Q: The target comes first, then the starting binder. What is the target, and where does the binder sit?
Target sequence: MDLTTLRPMRWHATWYDQNPARLILEKRAMESRFPRFQLFNDGGQLVWTGKLESNRGNTYEIALYYPESFPNEPPLVFPINPVITVYKDEVAGRLKHQYNDGHLCLYYPGDRTFAANTTAATVVAVAAAWFFAYESWLESGKTEWPGIEAD
Starting binder: QVQLQESGGGLVQAGGSLRLSCAASGQTSSIIFMGWFRQAPGKEREFVALISWRYGIRYYADSVQGRFTISRDNAETTVYLQMNSLKPEDTAVYYCAATDDGFDTEPERLDYWGQGTQVTVSS

A: The target is a UBC core domain-containing protein from Chloroflexota, and the sequence may be only one domain of it. The binder is a nanobody, numbered sequentially along the chain shown. Every structure and binding outcome here is computed, not measured: plausible, but only a prediction.

The modelled site joins a strand surface to nearby loops. The binder's Tyr55 and Ile57 lie against the target's Tyr65 and Phe78, with Tyr55 also reaching Leu76. Binder Phe103 rests on Val83, Ile84 and Thr85, and its backbone bonds with the backbones of Val86 and Asn100. Binder Ile32 and Phe33 cover the target's Asp101, while the binder's own Asp101 forms a salt bridge with target Lys88. This is the first baseline.

Q: What happens to predicted binding when the binder carries F33V, Y55K, I57Y and T105I?

A: It probably deteriorates greatly, so the baseline stays. Before, Phe33 covers target Asp101, Tyr55 and Ile57 cover the strands, and Thr105 touches Thr85. Afterwards the binder has no reliable predicted placement. Lys55 swaps a ring for a charged chain, a possible cause, but four mutations arrive together and none can be singled out.

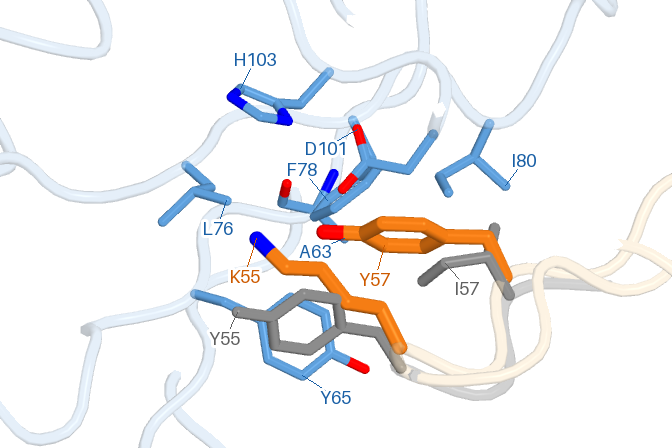
Y55K and I57Y laid onto the earlier design's pose, with old side chains gray, new ones orange and target residues including Tyr65, Leu76 and Phe78 blue. These views use one predicted model apiece and draw its polar contacts as dashes; the description keeps to bonds found in a majority of the models.

Q: Does the candidate with F33H, Y55W, I57W and T105Q reduce the binder's predicted affinity?

A: Yes, by a wide margin, and the baseline is kept. The same four positions change, and again no trustworthy pose emerges. Trp55 and Trp57 are aromatic and greasy, so those qualities alone evidently don't secure the site. Their bulk may be a problem, though His33 and Gln105 could contribute equally.

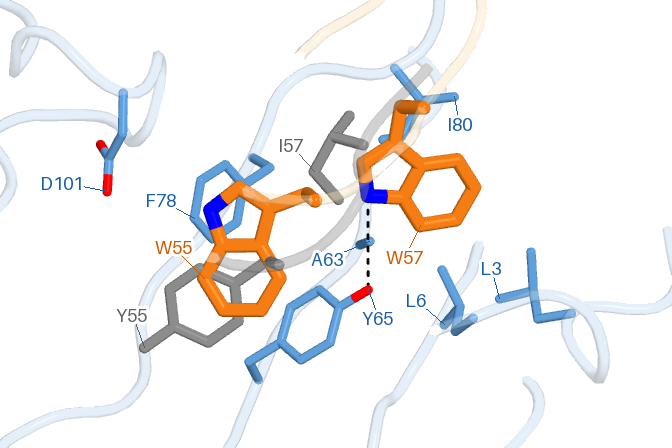
Y55W and I57W near target residues Tyr65, Phe78 and Ile80.

Q: After Y55R alone, is the binder expected to bind more or less avidly?

A: Apparently neither; predicted binding looks unchanged, and Tyr55 remains in the baseline. Arg55 still lies against the target's Tyr65 and Phe78 but gives up Leu76. A plausible reading is that arginine's long chain replaces enough of the ring's contact.

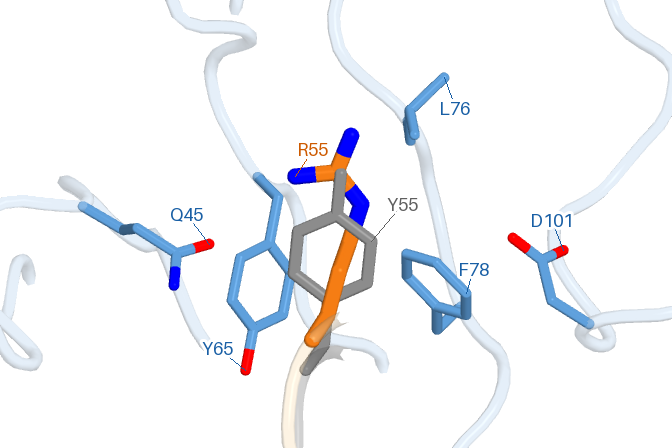
Y55R beside target residues Tyr65, Leu76 and Phe78.

Q: Suppose Y59F and G102F were present. Would this be predicted to become a poorer binder?

A: Yes, a far poorer one by prediction, so neither is carried forward. Tyr59 sits on the target's Val83, and Gly102 just grazes Asn100; with both changed, the placement becomes unreliable. Y59F removes only a hydroxyl, whereas G102F adds a large ring where there was no side chain. Crowding at 102 is therefore a reasonable suspicion, not a demonstrated cause.

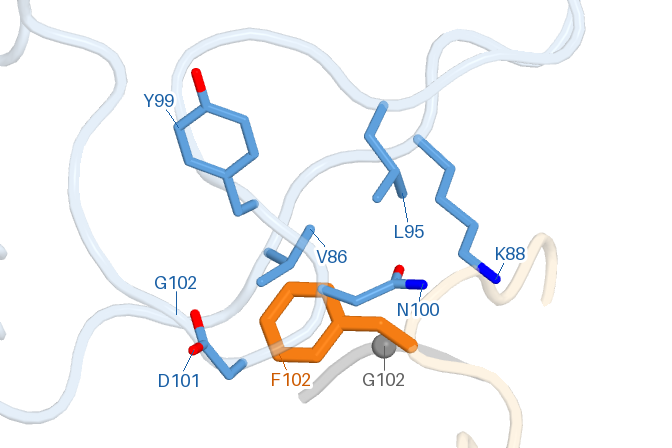
G102F laid onto the earlier design's pose, near target residues Lys88, Asn100 and Asp101.

Q: What happens to predicted binding with Y55Q and G102D?

A: It probably deteriorates sharply, and the baseline stands. Tyr55's contacts with Tyr65, Leu76 and Phe78 can no longer be modelled with confidence, nor can the graze at Asn100. Gln55 is polar and has no ring, which may suit this surface less well, but Asp102 changes the neighbouring loop too.

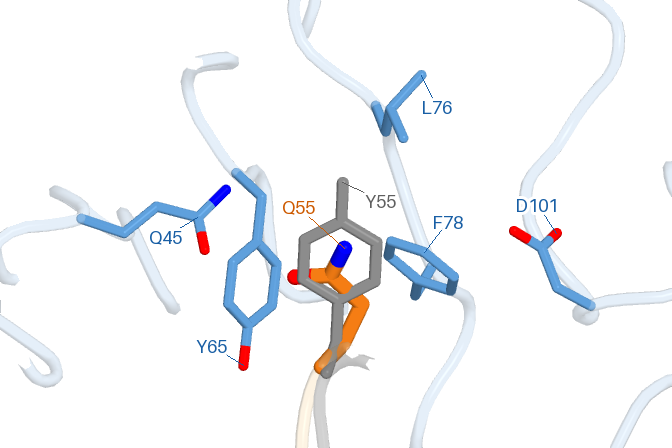
Y55Q beside target residues Gln45, Tyr65, Leu76 and Phe78.

Q: Does combining F33K, Y55M, G102Q and F103L reduce the predicted affinity?

A: Yes, heavily, leaving the baseline as it was. The mutations affect the patch on target Asp101, the strand contacts, the graze at Asn100 and Phe103's place on Val83, Ile84 and Thr85. No dependable pose remains. Lys33 has the opposite charge to Asp101, yet that potential attraction doesn't rescue the candidate. The responsible mutation can't be identified.

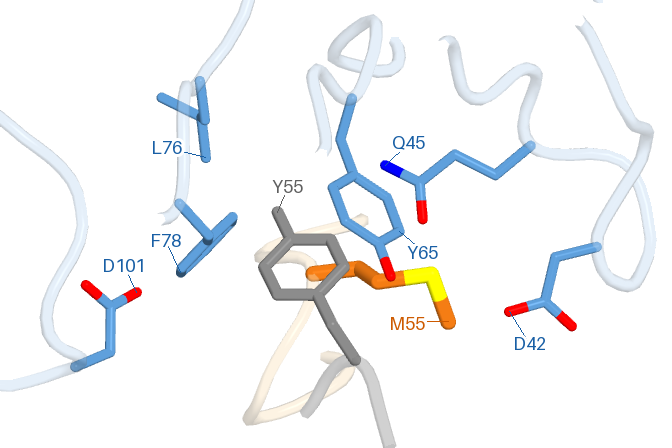
Y55M near target residues Tyr65, Leu76 and Phe78.

Q: After Y55W, I57L, F103L and T105N, is the binder predicted to hold the target more or less avidly?

A: Much less avidly, the prediction suggests, so all four are dropped. Leu57 and Leu103 remain hydrophobic, while Trp55 is larger than tyrosine and Asn105 more polar than threonine. The model can't place the binder reliably, and its contacts don't show which substitution matters.

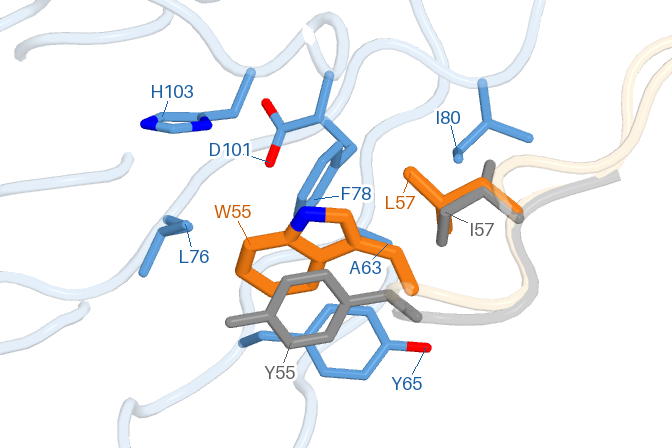
Y55W and I57L laid onto the earlier design's pose, near target residues Tyr65, Leu76 and Phe78.

Q: Suppose F33R and I57V were present. Would the binder be expected to be poorer?

A: Yes, much poorer by prediction, and the baseline survives. I57V merely trims a hydrophobic side chain that lies on Tyr65 and Phe78. F33R is more drastic, replacing the ring over target Asp101 with a charged chain. That makes Arg33 the likelier culprit, but the pair is never separated.

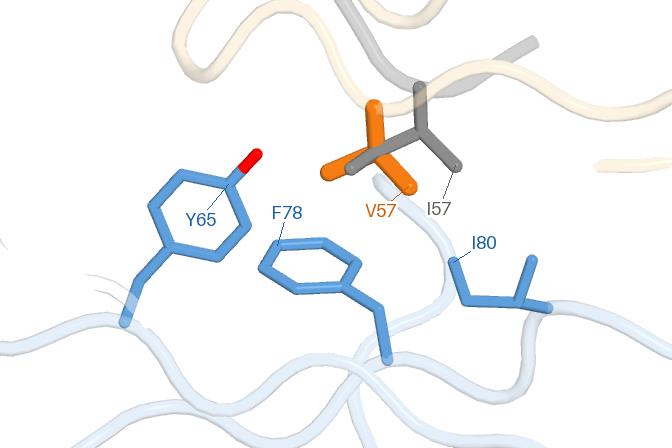
I57V beside target residues Tyr65, Phe78 and Ile80.

Q: What happens to predicted binding with Y55D, I57L, D104L and T105V?

A: It probably deteriorates severely, so the baseline is retained. Tyr55 and Ile57 normally cover the strand surface, while Asp104 and Thr105 touch target Thr85. None of these contacts can be placed confidently afterwards. Asp55 brings a negative charge to a largely hydrophobic patch, which may hurt, though three other mutations accompany it.

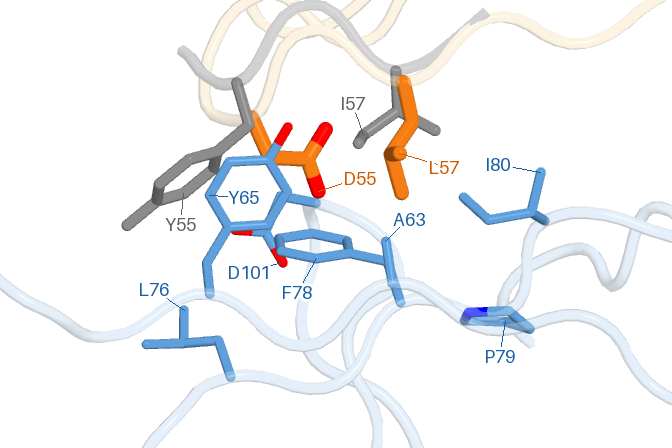
Y55D and I57L laid onto the earlier design's pose, near target residues Tyr65, Leu76, Phe78 and Ile80.

Q: Does F103Q alone reduce the binder's predicted affinity?

A: Yes, very substantially, and Phe103 stays. Here a single mutation is enough to lose the confident pose. Phe103 rests on Val83, Ile84 and Thr85; glutamine offers a polar amide instead, probably a poor substitute for that hydrophobic contact.

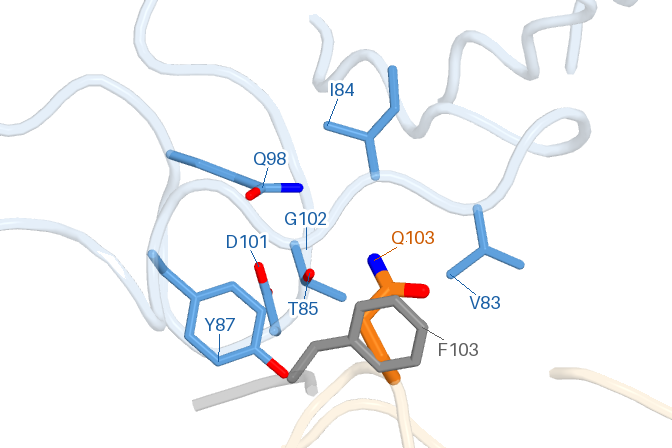
F103Q beside target residues Val83, Ile84 and Thr85.

Q: After R109I, is binding expected to be more or less avid?

A: Less avid, it seems, so Arg109 remains. Arg109 only brushes target Lys88, and Ile109 makes no steady contact. Elsewhere, Phe103 loses its backbone bond with Val86 and Thr105 its contact with Thr85. Since arginine and lysine are both positive, losing Arg109 doesn't itself explain the decline.

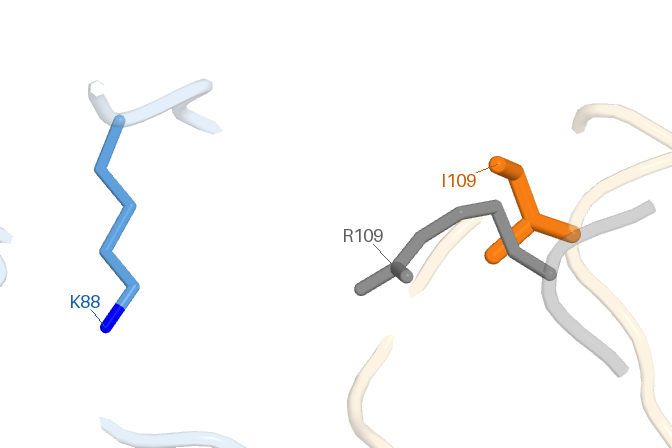
R109I near target residue Lys88.

Q: Suppose S52N and I57P were present. Would this be predicted to be a poorer binder?

A: No, a better one by prediction, and both mutations enter the baseline. Ser52 has no steady contact, whereas Asn52's side chain hydrogen-bonds to the backbone of target Asp101. Pro57 keeps Ile57's contacts with Tyr65 and Phe78, and the unchanged Arg58 gains a salt bridge with target Asp42. The new polar contacts may help, but the two mutations' shares are unknown.

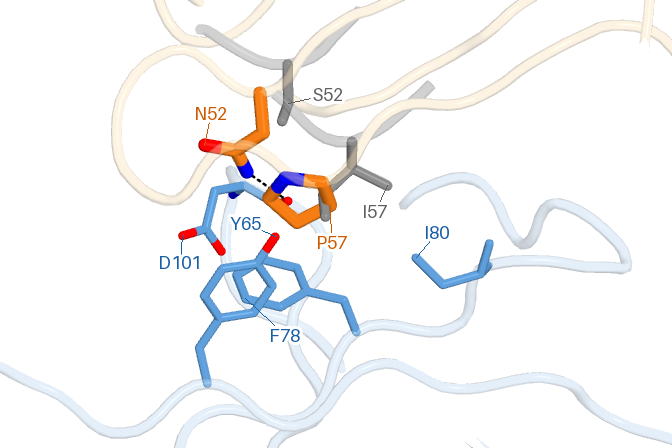
S52N and I57P near target residues Tyr65, Phe78 and Asp101.

Q: What happens to predicted binding with D101T, F103L, D104S and R109D?

A: It probably improves, and all four join the baseline. Asp109 forms a salt bridge with target Lys88, a natural pairing of opposite charges where Arg109 has no steady contact. Leu103 keeps Val83 but releases Ile84 and Thr85; its backbone now bonds to Tyr87 and still pairs with Asn100. Thr101 and Ser104 make only light contacts, while Thr105 gains Val83. Asp109 is an attractive explanation, not an isolated one.

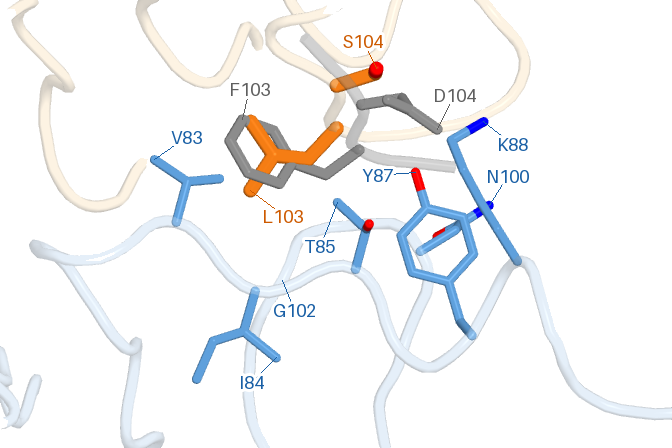
F103L and D104S near target residues Val83, Thr85, Tyr87, Lys88 and Asn100.

Q: Does R58T reduce the predicted affinity of this updated binder?

A: No, it raises it, according to the prediction, and Thr58 is carried forward. This is surprising on contacts alone: Arg58 gives up its salt bridge with Asp42, Thr58 barely meets Ile80, and Gly56 loses a backbone bond to Tyr65. In return, Asn52 bonds to the backbone of target Asp101 and Ser104 bonds to Lys88. Those gains may compensate, but the balance isn't clear.

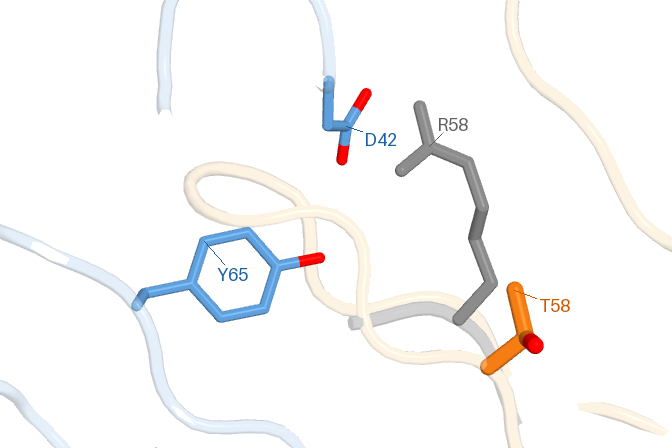
R58T near target residues Asp42 and Tyr65.

Q: After Y55H and P57I, is binding predicted to be more or less avid?

A: Far less avid, it seems, so Tyr55 and Pro57 stay. Tyr55 touches Tyr65, Leu76 and Phe78, with a backbone bond to Tyr65; His55 keeps only Phe78. Ile57 actually adds Ile80 to Pro57's contacts, so lost contact there isn't the explanation. The smaller, more polar histidine may be, although Ser104 also loses its bond to Lys88.

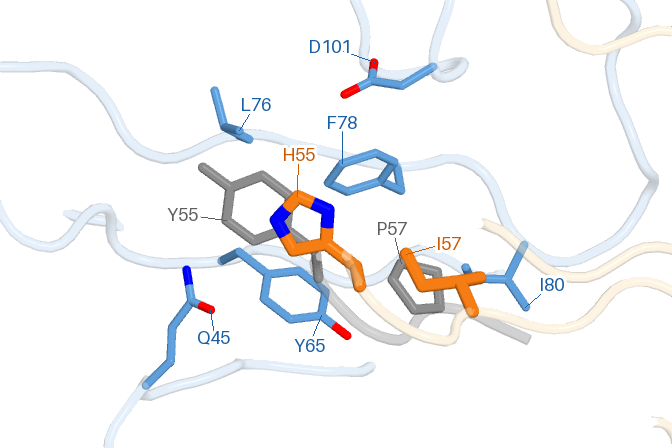
Y55H and P57I beside target residues Tyr65, Leu76, Phe78 and Ile80.

Q: Suppose N52K, G56W, G102H and L103N were present. Would the binder be expected to be poorer?

A: Yes, drastically so by prediction, and the baseline is unchanged. Asn52's bond to Asp101, Gly102's backbone bond to Tyr87 and Leu103's contacts with Val83 and Thr85 all lose a confident placement. Polar Asn103 seems ill suited to that hydrophobic contact, but two glycines also acquire bulky side chains, so the blame is shared.

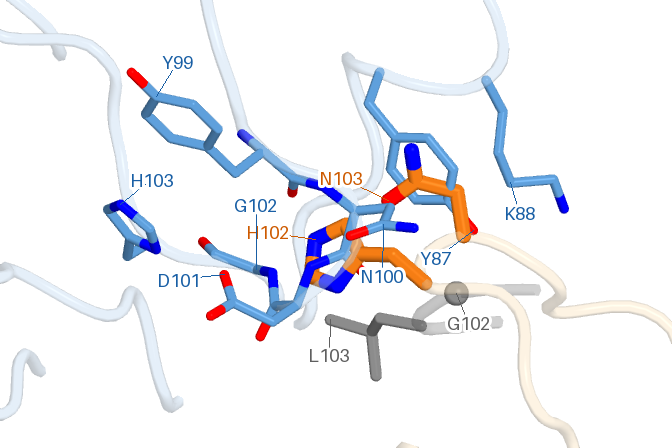
G102H and L103N laid onto the earlier design's pose, near target residues Tyr87, Lys88 and Asn100.

Q: What happens to predicted binding with R54H, T58N, Y59R and G102T?

A: It probably deteriorates greatly, so none is kept. The binder shifts on the target. Arg59 still touches Ile80 and Val83 and even bonds to the backbone of Pro79, while Thr102 gains contact with Asn100. However, Asn52 loses its bond to target Asp101, and Ile32 leaves that residue too. Local gains evidently don't offset the disturbed arrangement; no single mutation can be blamed.

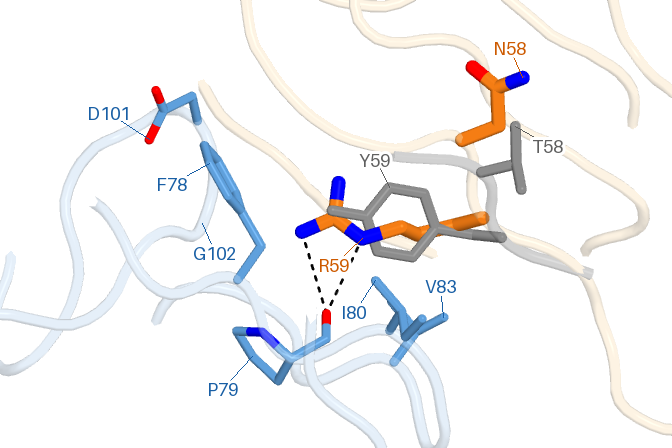
T58N and Y59R near target residues Pro79, Ile80 and Val83.

Q: Does Y55D alone reduce the binder's predicted affinity?

A: Yes, very markedly, and Tyr55 remains. Asp55 barely reaches target Gln45, abandoning Tyr65, Leu76 and Phe78. Asn52's bond to Asp101 and Leu103's backbone bond to Tyr87 disappear as well. A small, charged side chain is probably a poor replacement for tyrosine's broad ring, and here no other mutation clouds the comparison.

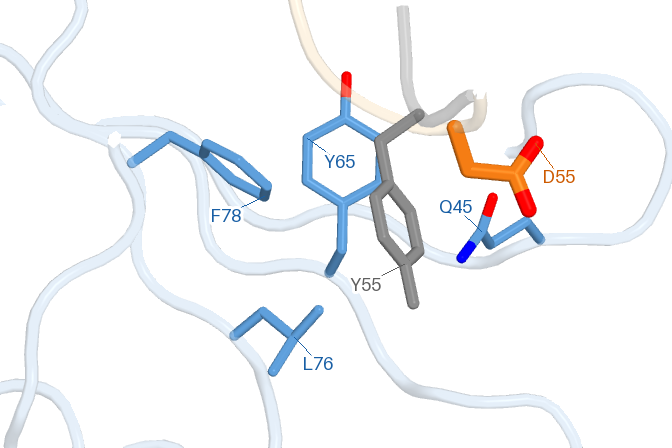
Y55D beside target residues Gln45, Tyr65, Leu76 and Phe78.

Q: Which design is the overall best, then?

A: It is the baseline carrying S52N, I57P, R58T, D101T, F103L, D104S and R109D, predicted to bind far better than the starting binder.
Best binder: QVQLQESGGGLVQAGGSLRLSCAASGQTSSIIFMGWFRQAPGKEREFVALINWRYGPTYYADSVQGRFTISRDNAETTVYLQMNSLKPEDTAVYYCAATDTGLSTEPEDLDYWGQGTQVTVSS

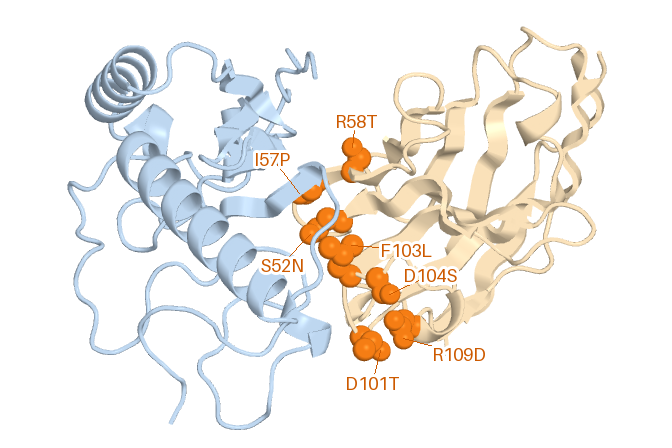
The whole final complex, with the target pale blue, the binder pale orange and the side chains that differ from the start shown as orange spheres.

Q: What does this target want from a binder?

A: The predictions favor a long or broad side chain at 55 to cover Tyr65 and Phe78. Tyrosine serves throughout, arginine looks equivalent in the starting design, and aspartate is the clearest choice to avoid. At 57, proline keeps the strand contact and belongs to the best design, though its own contribution isn't isolated.

Position 103 favors a hydrophobic side chain against Val83: phenylalanine at first, leucine later. Glutamine alone is strongly disfavored. Near Lys88, an acid at 109 makes chemical sense, while isoleucine does worse than arginine there. Asparagine at 52 can reach the backbone of target Asp101, and threonine at 58 is favored over arginine despite the lost salt bridge.

Phe33, Tyr59, Gly102 and Thr105 are best treated cautiously: every candidate altering them fares much worse, but always with other mutations present. The broader lesson the predictions favor is to preserve the hydrophobic contacts, offer Lys88 an opposite charge, and judge the whole interface rather than one added bond.